# Antibody substitutions against an RHS repeat protein

An aspartate on a short loop is the most distinctive residue of this site, which spans neighbouring loops and strands of an RHS repeat protein from Alphaproteobacteria, possibly a single domain of it. The binder is an antibody Fv. Every structure and binding effect here, however plausible, is computed and not measured.

Target: MANKRITDLQAKTLPYAGGEVGVVDDGTTTYRADLRYWGLANAAMTYNPDGTMATLTKAGRTTTFTYTDGVLTGTSDGAVSRTFGYDGSGRMTSVTVS

Starting Fv: VH: QVQLQESGPGLVAPSQSLSITCTVSGFSLTDYSINWVRQPPGKGLEWLGMIRPNGNTYYNSALKSRLSISKDNSKSQVFLKMNSLHTDDTARYYCARLFGFLLDYWGQGTTVTVSS VL: DIVLTQSPASLSASVGETVTITCRASGNIDDNLAWYQQKQGKSPQLLVYYANRLADGVPSRFSGSGSGTQYSLKINSLQPDDFGSYYCQHHEDYRFTFGGGTKLEIK

Folding the sequences together gives this model.
């Protein structure tokens, strides 16, 4: 079985016609993946008592949402965290990734 | 169930201080700001001030010198104090929760009469 | 500081009529305007936020509109339960301002 690096592959030019495939690997098996479905997955949500979303579980990864005054101030999936800053008029002014 | 309930003295003499307690349930004061709003008899709503989850306070600029807002997160209580009362301070006093920069839940209010 | 001026101060109308209440801001507030209803003897309740979005449970006969400095609340097909006072509200820098109010009386 011959190994190929991703950099050995020819790049596909835009625009895509809609039948293109990608490559995904789960640490054991390499698969072809239809790019039309990239990022699609069944999702499950839980909610806080105030009606705001508490968690989103998608593709086996759970994102937790944090709020102040019912306004989203952060997300975390265990690997990446985001903090959202606001001015005193409620406009978002920053996103900080960590 | 989100609830807010104000408790105050009813009748207070001029030049004295007013103290009102807002007791909340169904949510945490570490997650939500609480606002104070008053309404004199037959008149409109006047915003007094707010305390944020982190303890920062903001006040109506015209009343700032006489107002103090504090809280006890563990008791789910927010406190309004107003010094140097005048008869014009006669009003119904409300506490209200901030959600999305809106006042979504209000207490029923407590009437305070400033009279000799 | 932004000042909100409501008009009219009071208004009488019959059931089934359509009424419009206005709120004018002293400067541009970029749709950062809410409407509250206060029925007699009750606490205020949120009706509309961000100029034109209805709060949960508010009937669709209520609608908000406007931009910049001029905003309106419209009540179609007026019902007896719509009696009370209406207040517009703006916030900026964690400070809140209410309009003077509009009293709506049902004939």
């Amino acid at each position: 079985m011959a190994n190929k690096r991703i950099t050995d592959l020819q790049a596909k030019t835009l625009p895509y016609a809609g039948g293109e495939v990608g490559v995904v690997d789960d640490g054991t098996t390499t698969y072809r993946a239809d790019l039309r479905y990239w990022g699609l997955a069944n999702a499950a949500m839980t909610y806080n008592p105030d009606g705001t979303m508490a968690t989103l579980t998608k593709a086996g990864r759970t994102t937790t949402f944090t709020y102040t005054d019912g306004v989203l101030t952060g997300t975390s999936d265990g690997a990446v965290s985001r903090t959202f800053g606001y001015d005193g008029s409620g406009r978002m002014t920053s996103v900080t990734v960590s | 169930q989100v609830q807010l309930q104000e408790s105050g003295p009813g009748l207070v003499a001029p030049s004295q201080s007013l103290s009102i307690t807002c007791t909340v349930s169904g949510f945490s004061l570490t997650d939500y700001s609480i606002n104070w709003v008053r309404q004199p008899p037959g008149k409109g709503l006047e915003w007094l001030g707010m305390i944020r989850p982190n303890g920062n306070t903001y006040y109506n600029s015209a009343l700032k010198s006489r107002l103090s807002i504090s809280k006890d997160n563990s008791k789910s209580q927010v406190f309004l104090k107003m010094n140097s009362l005048h008869t014009d301070d006669t009003a119904r006093y409300y506490c209200a929760r901030l959600f999305g920069f809106l006042l979504d839940y209000w207490g029923q209010g407590t009437t305070v009469t400033v009279s000799s | 500081d932004i000042v909100l001026t409501q008009s009219p101060a009071s208004l009488s109308a019959s059931v089934g009529e359509t009424v419009t209440i206005t709120c004018r801001a002293s400067g541009n507030i970029d749709d950062n305007l809410a409407w509250y209803q206060q029925k007699q003897g009750k606490s205020p309740q949120l009706l509309v936020y961000y100029a034109n979005r209805l709060a949960d449970g508010v009937p669709s006969r209520f609608s908000g509109s406007g931009s910049g400095t001029q905003y309106s609340l419209k009540i179609n097909s007026l019902q007896p339960d719509d009696f009370g006072s209406y207040y517009c509200q703006h916030h900026e820098d964690y400070r809140f301002t209410f309009g003077g109010g509009t009293k709506l009386e049902i004939k």

Numbering is sequential along the heavy chain (HC) and light chain (LC); residues without either label belong to the target. Initially, the HC loops surround that aspartate, D69, while LC CDR3 meets the loop containing G88 and S89. Each round modifies the parent sequence, the best design up to that point.

## Round 1: HC S33->Y, G100->N, F101->L

HC S33 and the HC G100 backbone hydrogen-bond to D69, while HC F101 rests on V71 and G90. As a result of these substitutions, much predicted affinity is lost, and the parent stays. No reliable pose emerges; tyrosine may be too bulky for the serine's place.

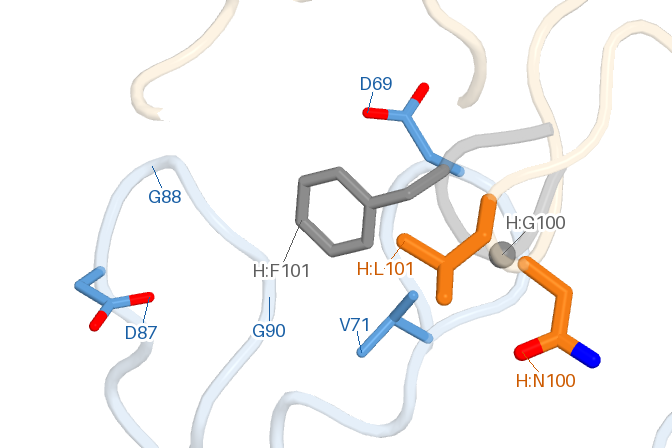
HC F101->L and G100->N overlaid on the parent pose near D69, V71 and G90, with old side chains gray, new ones orange and target residues blue. Each close-up shows one of several predicted models, with close polar atoms joined by dashes; the discussion ignores those that don't recur across predictions.

## Round 2: HC S33->I, R52->N, L98->Y

All these positions meet D69: HC S33 by hydrogen bonding, HC R52 by a salt bridge and HC L98 by packing. The call is that predicted binding is sharply down, so the parent stays. The pose is uncertain, plausibly because the carboxylate loses both hydroxyl and cationic partners.

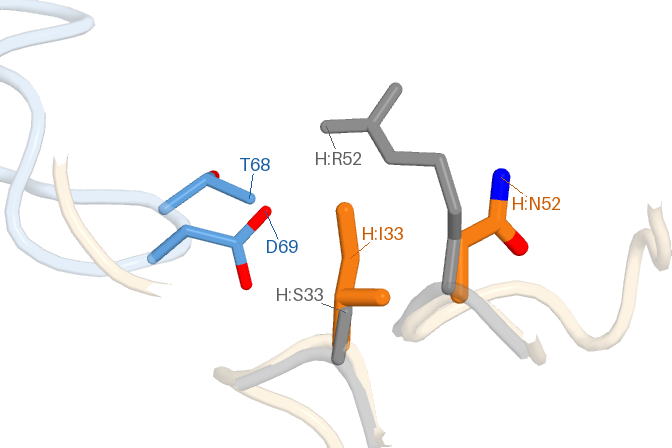
HC S33->I and R52->N overlaid on the parent pose beside T68 and D69.

## Round 3: HC R52->F, L98->T, F101->L

HC R52 and HC L98 flank D69, and HC F101 covers V71 and G90. Modelled binding worsens greatly, and the set is dropped. The Fv cannot be placed with confidence. Phenylalanine cannot form the salt bridge, which may contribute.

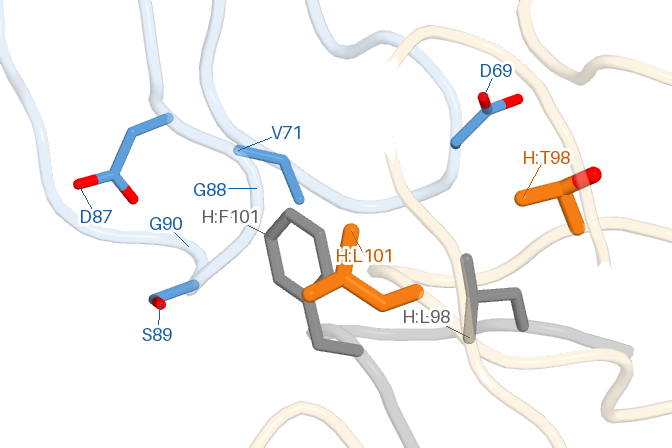
HC F101->L and L98->T near D69, V71 and G90.

## Round 4: HC F101->Y; LC E92->D, Y94->F

HC F101 contacts V71 and G90, LC E92 grazes G88 and S89, and LC Y94 lies on G88, bonded backbone to backbone. With these installed, the Fv is predicted to be an inferior binder, and the parent stays. HC Y101 keeps its packing and LC D92 hydrogen-bonds to S89, but LC F94 loses the backbone bond, perhaps the greater cost.

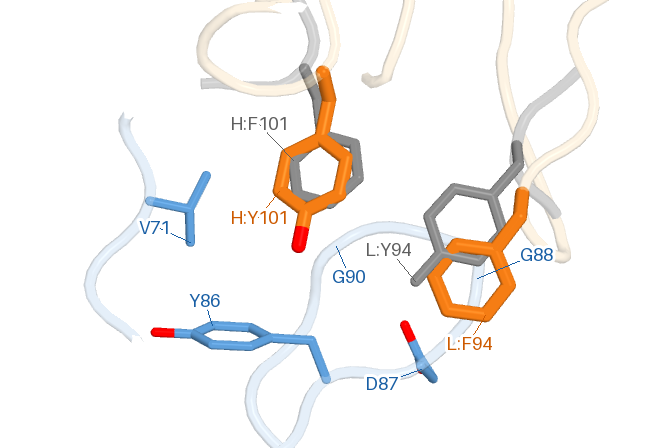
HC F101->Y and LC Y94->F near V71, G88 and G90.

## Round 5: HC N54->D, G100->R

HC N54 has no stable contact, and HC G100 bonds to the D69 backbone. The variant is predicted to outbind the parent and replaces it. HC R100 keeps that bond, lies against G70 and hydrogen-bonds to its backbone, although HC F101 leaves V71. Arginine's reach and charge probably suit this acidic loop, but HC D54, still out of contact, could help indirectly.

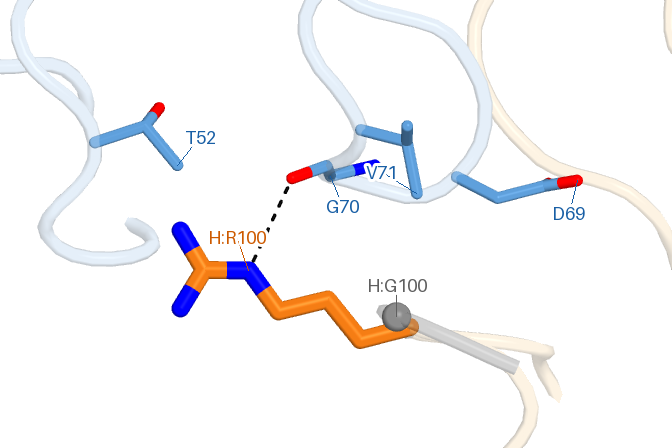
HC G100->R beside T52, D69, G70 and V71.

## Round 6: HC Y32->V, L98->W, F101->M

HC Y32 hydrogen-bonds to D50 and, like HC L98, presses on D69; HC F101 sits on G90. Much predicted affinity is lost, and the parent stays. HC M101 reaches Y86 and G90, but HC V32 and HC W98 only brush D69. HC F99 shifts from D50 and T52 to D69, and LC D93 loses its G88 bond, suggesting a poorly seated Fv.

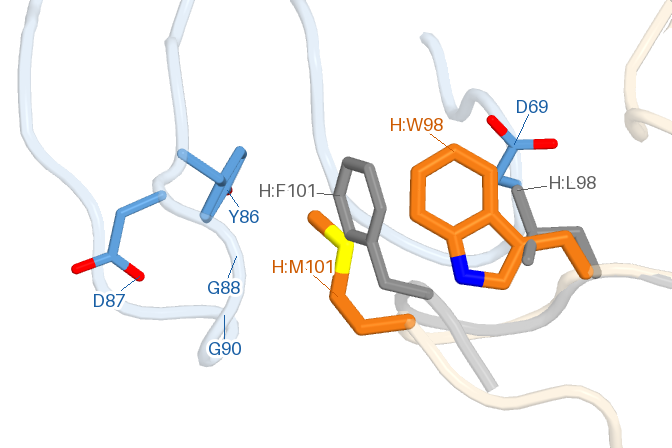
HC F101->M and L98->W near D69, Y86 and G90, with the parent laid onto the new pose.

## Round 7: HC S33->H; LC D93->Y, Y94->L

HC S33 holds D69, while LC D93 and LC Y94 bond to the G88 backbone and also touch S89 and D87, respectively. Predicted binding is far down, and the set is discarded. No dependable pose is found, perhaps because both target loops are disturbed together.

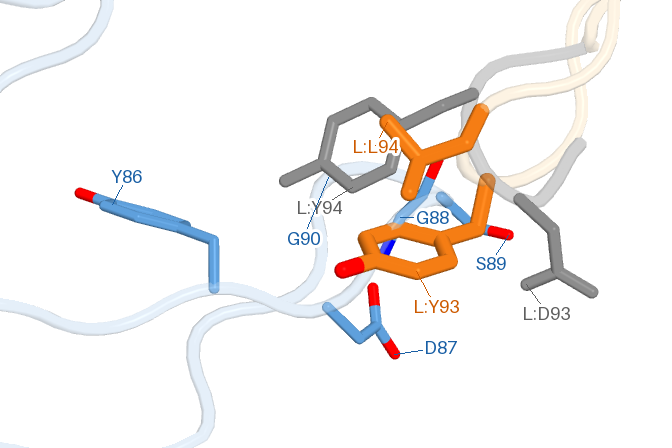
LC D93->Y and Y94->L overlaid on the parent pose beside D87, G88 and S89.

## Round 8: HC F99->L, F101->Q; LC D93->E

HC F99 spans D50, T52 and G70, HC F101 covers G90, and LC D93 bonds to G88 and S89. Computed binding worsens markedly, so the parent stays. HC Q101 bonds to the G88 backbone, but HC L99 scarcely reaches the target and LC E93 disengages. HC Y32 releases D50, and HC R100 trades G70 for V71. Leucine probably covers too little surface to replace the ring.

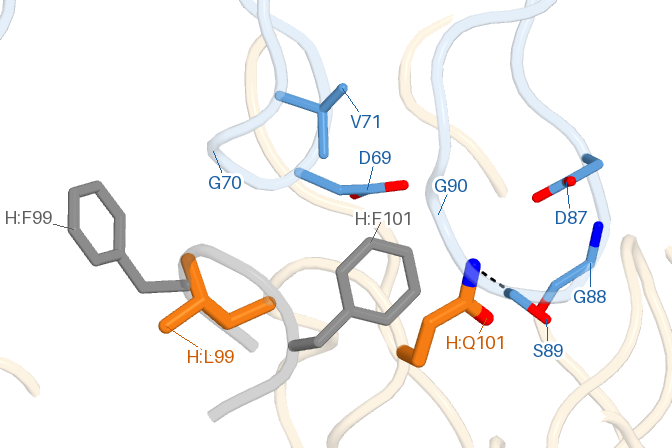
HC F101->Q and F99->L near D69, G70, G88 and G90.

## Round 9: LC N32->R, H91->S, D93->N

LC N32 makes no lasting contact, LC H91 now only skims G88 and S89, and LC D93 bonds to both through its backbone. With these installed, the Fv is a superior binder in the model and becomes the parent. LC R32 packs against S89 and bonds to its backbone, LC N93 keeps the aspartate's bonds, and LC S91 stands clear. HC F101 also gains S89. A closer grip on this loop, with less negative charge near D87, may explain the gain.

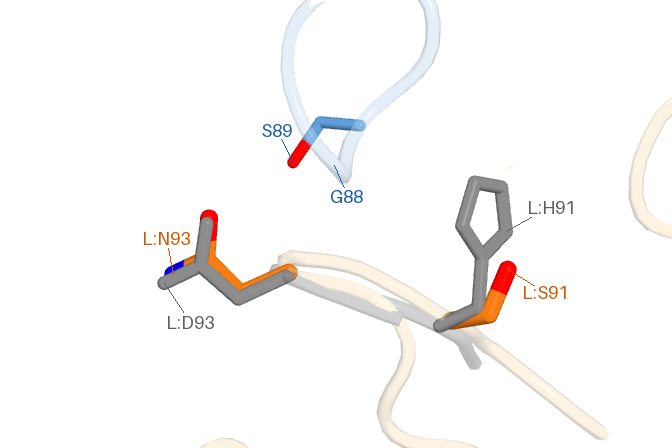
LC D93->N and H91->S beside G88 and S89.

## Round 10: HC P53->N, R100->N

HC P53 rests on T68, and HC R100 engages D69 and G70. The variant is predicted to fall far short of the parent and is dropped. HC N53 still meets T68. HC N100 keeps the D69 bond but exchanges G70 for V71. This fits a role for arginine's reach, though losing proline's rigidity may also matter.

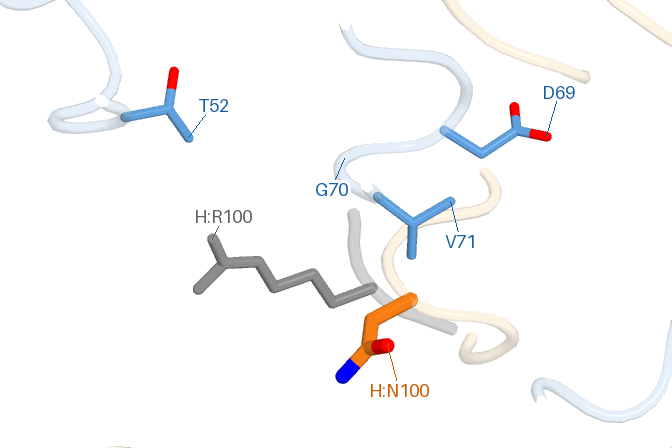
HC R100->N beside T52, D69, G70 and V71.

## Round 11: HC S33->H, R100->H; LC Y94->R

HC S33 and HC R100 grip the D69 loop, and LC Y94 covers G88. The result is a large loss of predicted affinity, leaving the parent in place. The pose is unresolved; as in round 7, histidine may crowd D69.

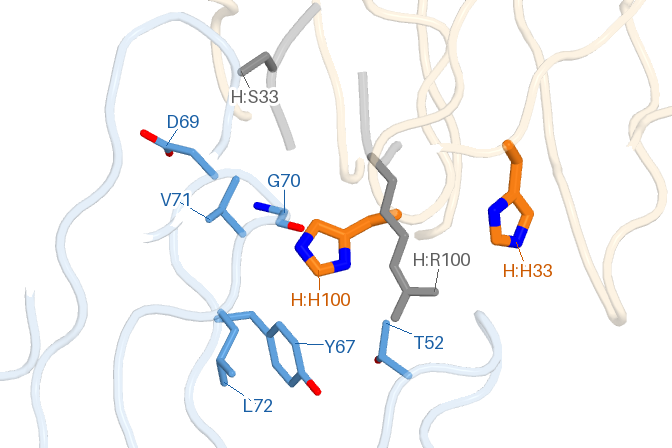
HC R100->H and S33->H near D69, G70 and V71.

## Round 12: HC D31->N, L98->I, F99->Y

HC D31 bonds to the D69 backbone, HC L98 packs there, and HC F99 spans D50, T52 and G70. The call is a steep drop in predicted binding, so the parent stays. HC N31 and HC I98 preserve their contacts, but HC Y99 retains only G70, and LC N93 loses its bonds. The added hydroxyl may fit poorly near D50 and T52.

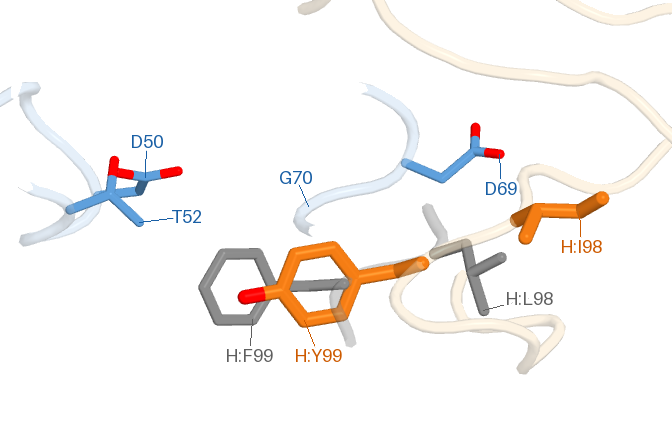
HC F99->Y and L98->I near D50, T52, D69 and G70.

## Round 13: HC P53->F; LC N93->P, Y94->M

HC P53 touches T68, while LC N93 and LC Y94 pair with the G88 backbone. Modelled binding worsens severely, and the set is dropped. No convincing pose remains. Proline lacks a backbone NH and restricts the loop, which could disrupt that pairing.

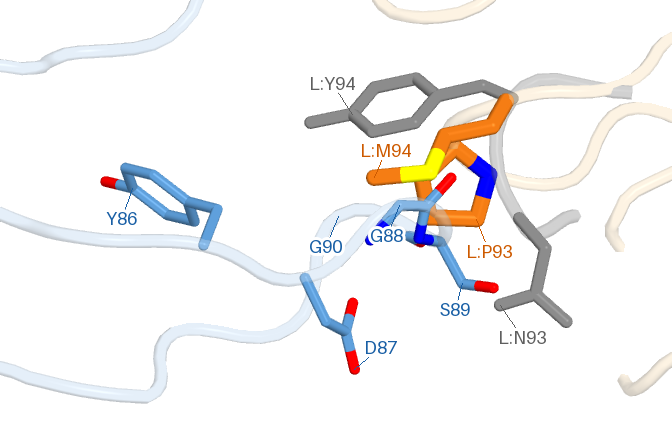
LC N93->P and Y94->M overlaid on the parent pose near G88 and S89.

## Round 14: HC R52->Y; LC N93->H, Y94->L

HC R52 forms the D69 salt bridge, and LC N93 and LC Y94 hold G88. With these installed, a far inferior binder is expected, and the parent stays. Placement is again uncertain, possibly because both the charge pair and the ring over G88 are gone.

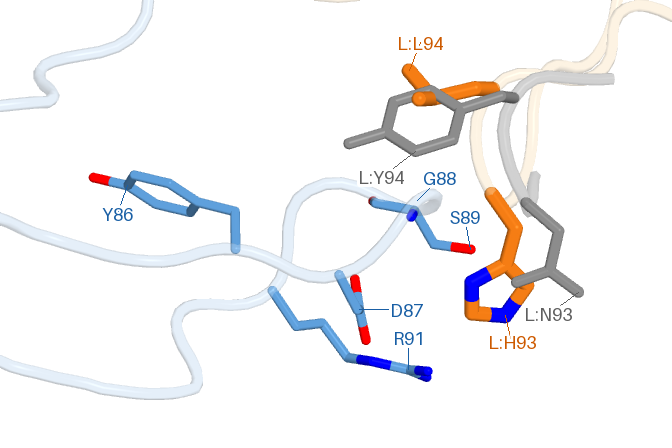
LC Y94->L and N93->H overlaid on the parent pose near G88, S89 and R91.

## Round 15: HC Y32->K, L98->I; LC Y94->R

HC Y32 bonds to D50, HC L98 meets D69, and LC Y94 lies on G88. The variant greatly underperforms the parent in the model and is discarded. It has no trustworthy pose, suggesting that flexible cations replace these rings poorly, even near aspartates.

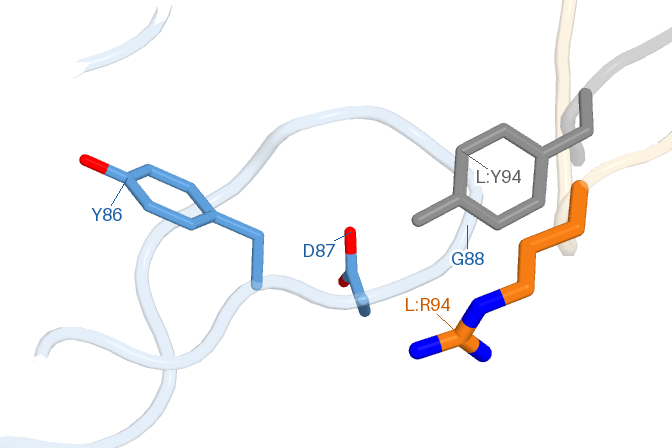
LC Y94->R beside Y86, D87 and G88.

## Round 16: LC R32->P, N93->S, Y94->F

LC R32 and LC N93 bond to S89, and LC N93 and LC Y94 to G88. As a result of these substitutions, predicted affinity is lost, and the parent stays. LC F94 keeps the backbone bond this time and packs against D87 and G88. LC P32 and LC S93 both release S89, the likelier cause.

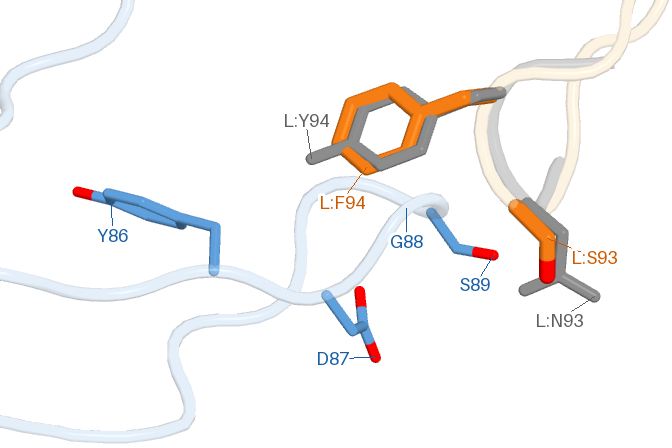
LC Y94->F and N93->S beside D87, G88 and S89.

## Round 17: HC D31->L, Y32->N, F101->H

HC D31 bonds to D69, HC Y32 bonds to D50, and HC F101 lies along G88, S89 and G90. Predicted binding is heavily down, so the parent stays. HC L31 keeps the backbone bond, but HC N32 and HC H101 make only glancing contact. HC F99 loses T52, and LC N93 loses S89. Smaller, more polar side chains seem to cover this surface poorly.

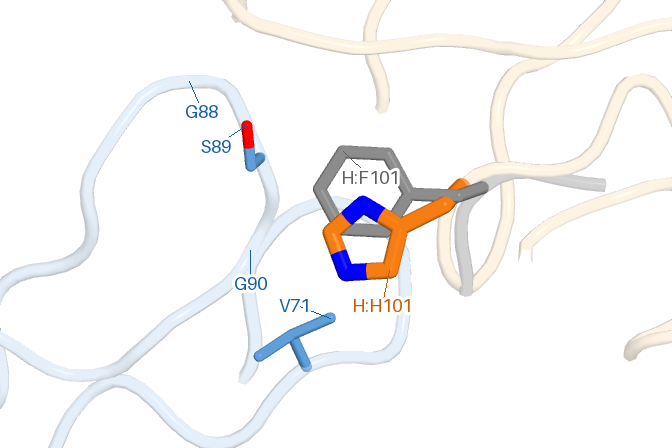
HC F101->H near V71, G88, S89 and G90.

## Round 18: HC F101->Y, L102->N; LC F96->Y

HC F101 lies along G88 to G90, while HC L102 and LC F96 have no persistent contact. Predicted binding improves, and the set is kept. HC Y101 packs against V71 and G90, and the other new residues remain out of contact. LC E92 now hydrogen-bonds to S89 and forms a salt bridge with R91, which LC R32 also touches. A small repositioning may be responsible. Since HC Y101 also appears in round 4's loss, tyrosine alone cannot take the credit.

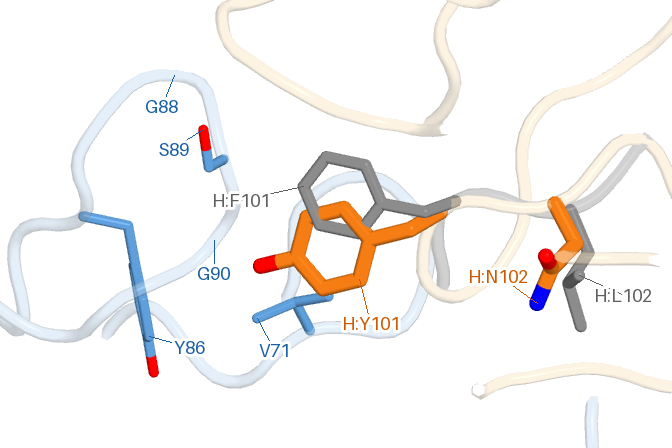
HC F101->Y and L102->N near V71, S89 and G90.

## The resulting design

The best design combines rounds 5, 9 and 18. It has a confidently modelled interface and is predicted to bind far better than the starting Fv.

Final Fv: VH: QVQLQESGPGLVAPSQSLSITCTVSGFSLTDYSINWVRQPPGKGLEWLGMIRPDGNTYYNSALKSRLSISKDNSKSQVFLKMNSLHTDDTARYYCARLFRYNLDYWGQGTTVTVSS VL: DIVLTQSPASLSASVGETVTITCRASGNIDDRLAWYQQKQGKSPQLLVYYANRLADGVPSRFSGSGSGTQYSLKINSLQPDDFGSYYCQHSENYRYTFGGGTKLEIK

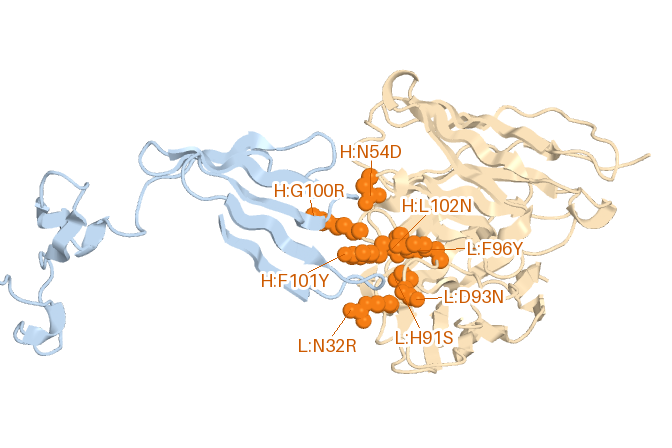
The final complex, with the target pale blue, the binder pale orange and side chains that differ from the start as orange spheres.

## What the predictions favor

No substitution is tested alone, so these preferences are inferences. Around D69, the predictions favor a small hydroxyl at HC S33, a cation at HC R52 and aliphatic packing from HC L98. HC R100 extends this grip to the G70 backbone, HC Y32 and HC F99 supply rings toward D50 and T52, and HC P53 meets T68.

The G88 loop appears to want flat rings against its glycines: phenylalanine or tyrosine at HC position 101, and preferably tyrosine at LC position 94. It also favors backbone pairing through LC N93 and a long hydrogen-bond donor, LC R32, reaching S89. LC E92 complements R91 and may offset the like charge of LC R32 nearby.

Avoid enlarging HC S33, removing the HC R52 charge or placing a non-aromatic residue at LC position 94, since every such variant lacks a reliable pose. Even conservative substitutions at HC L98 and HC F99 accompany large predicted losses.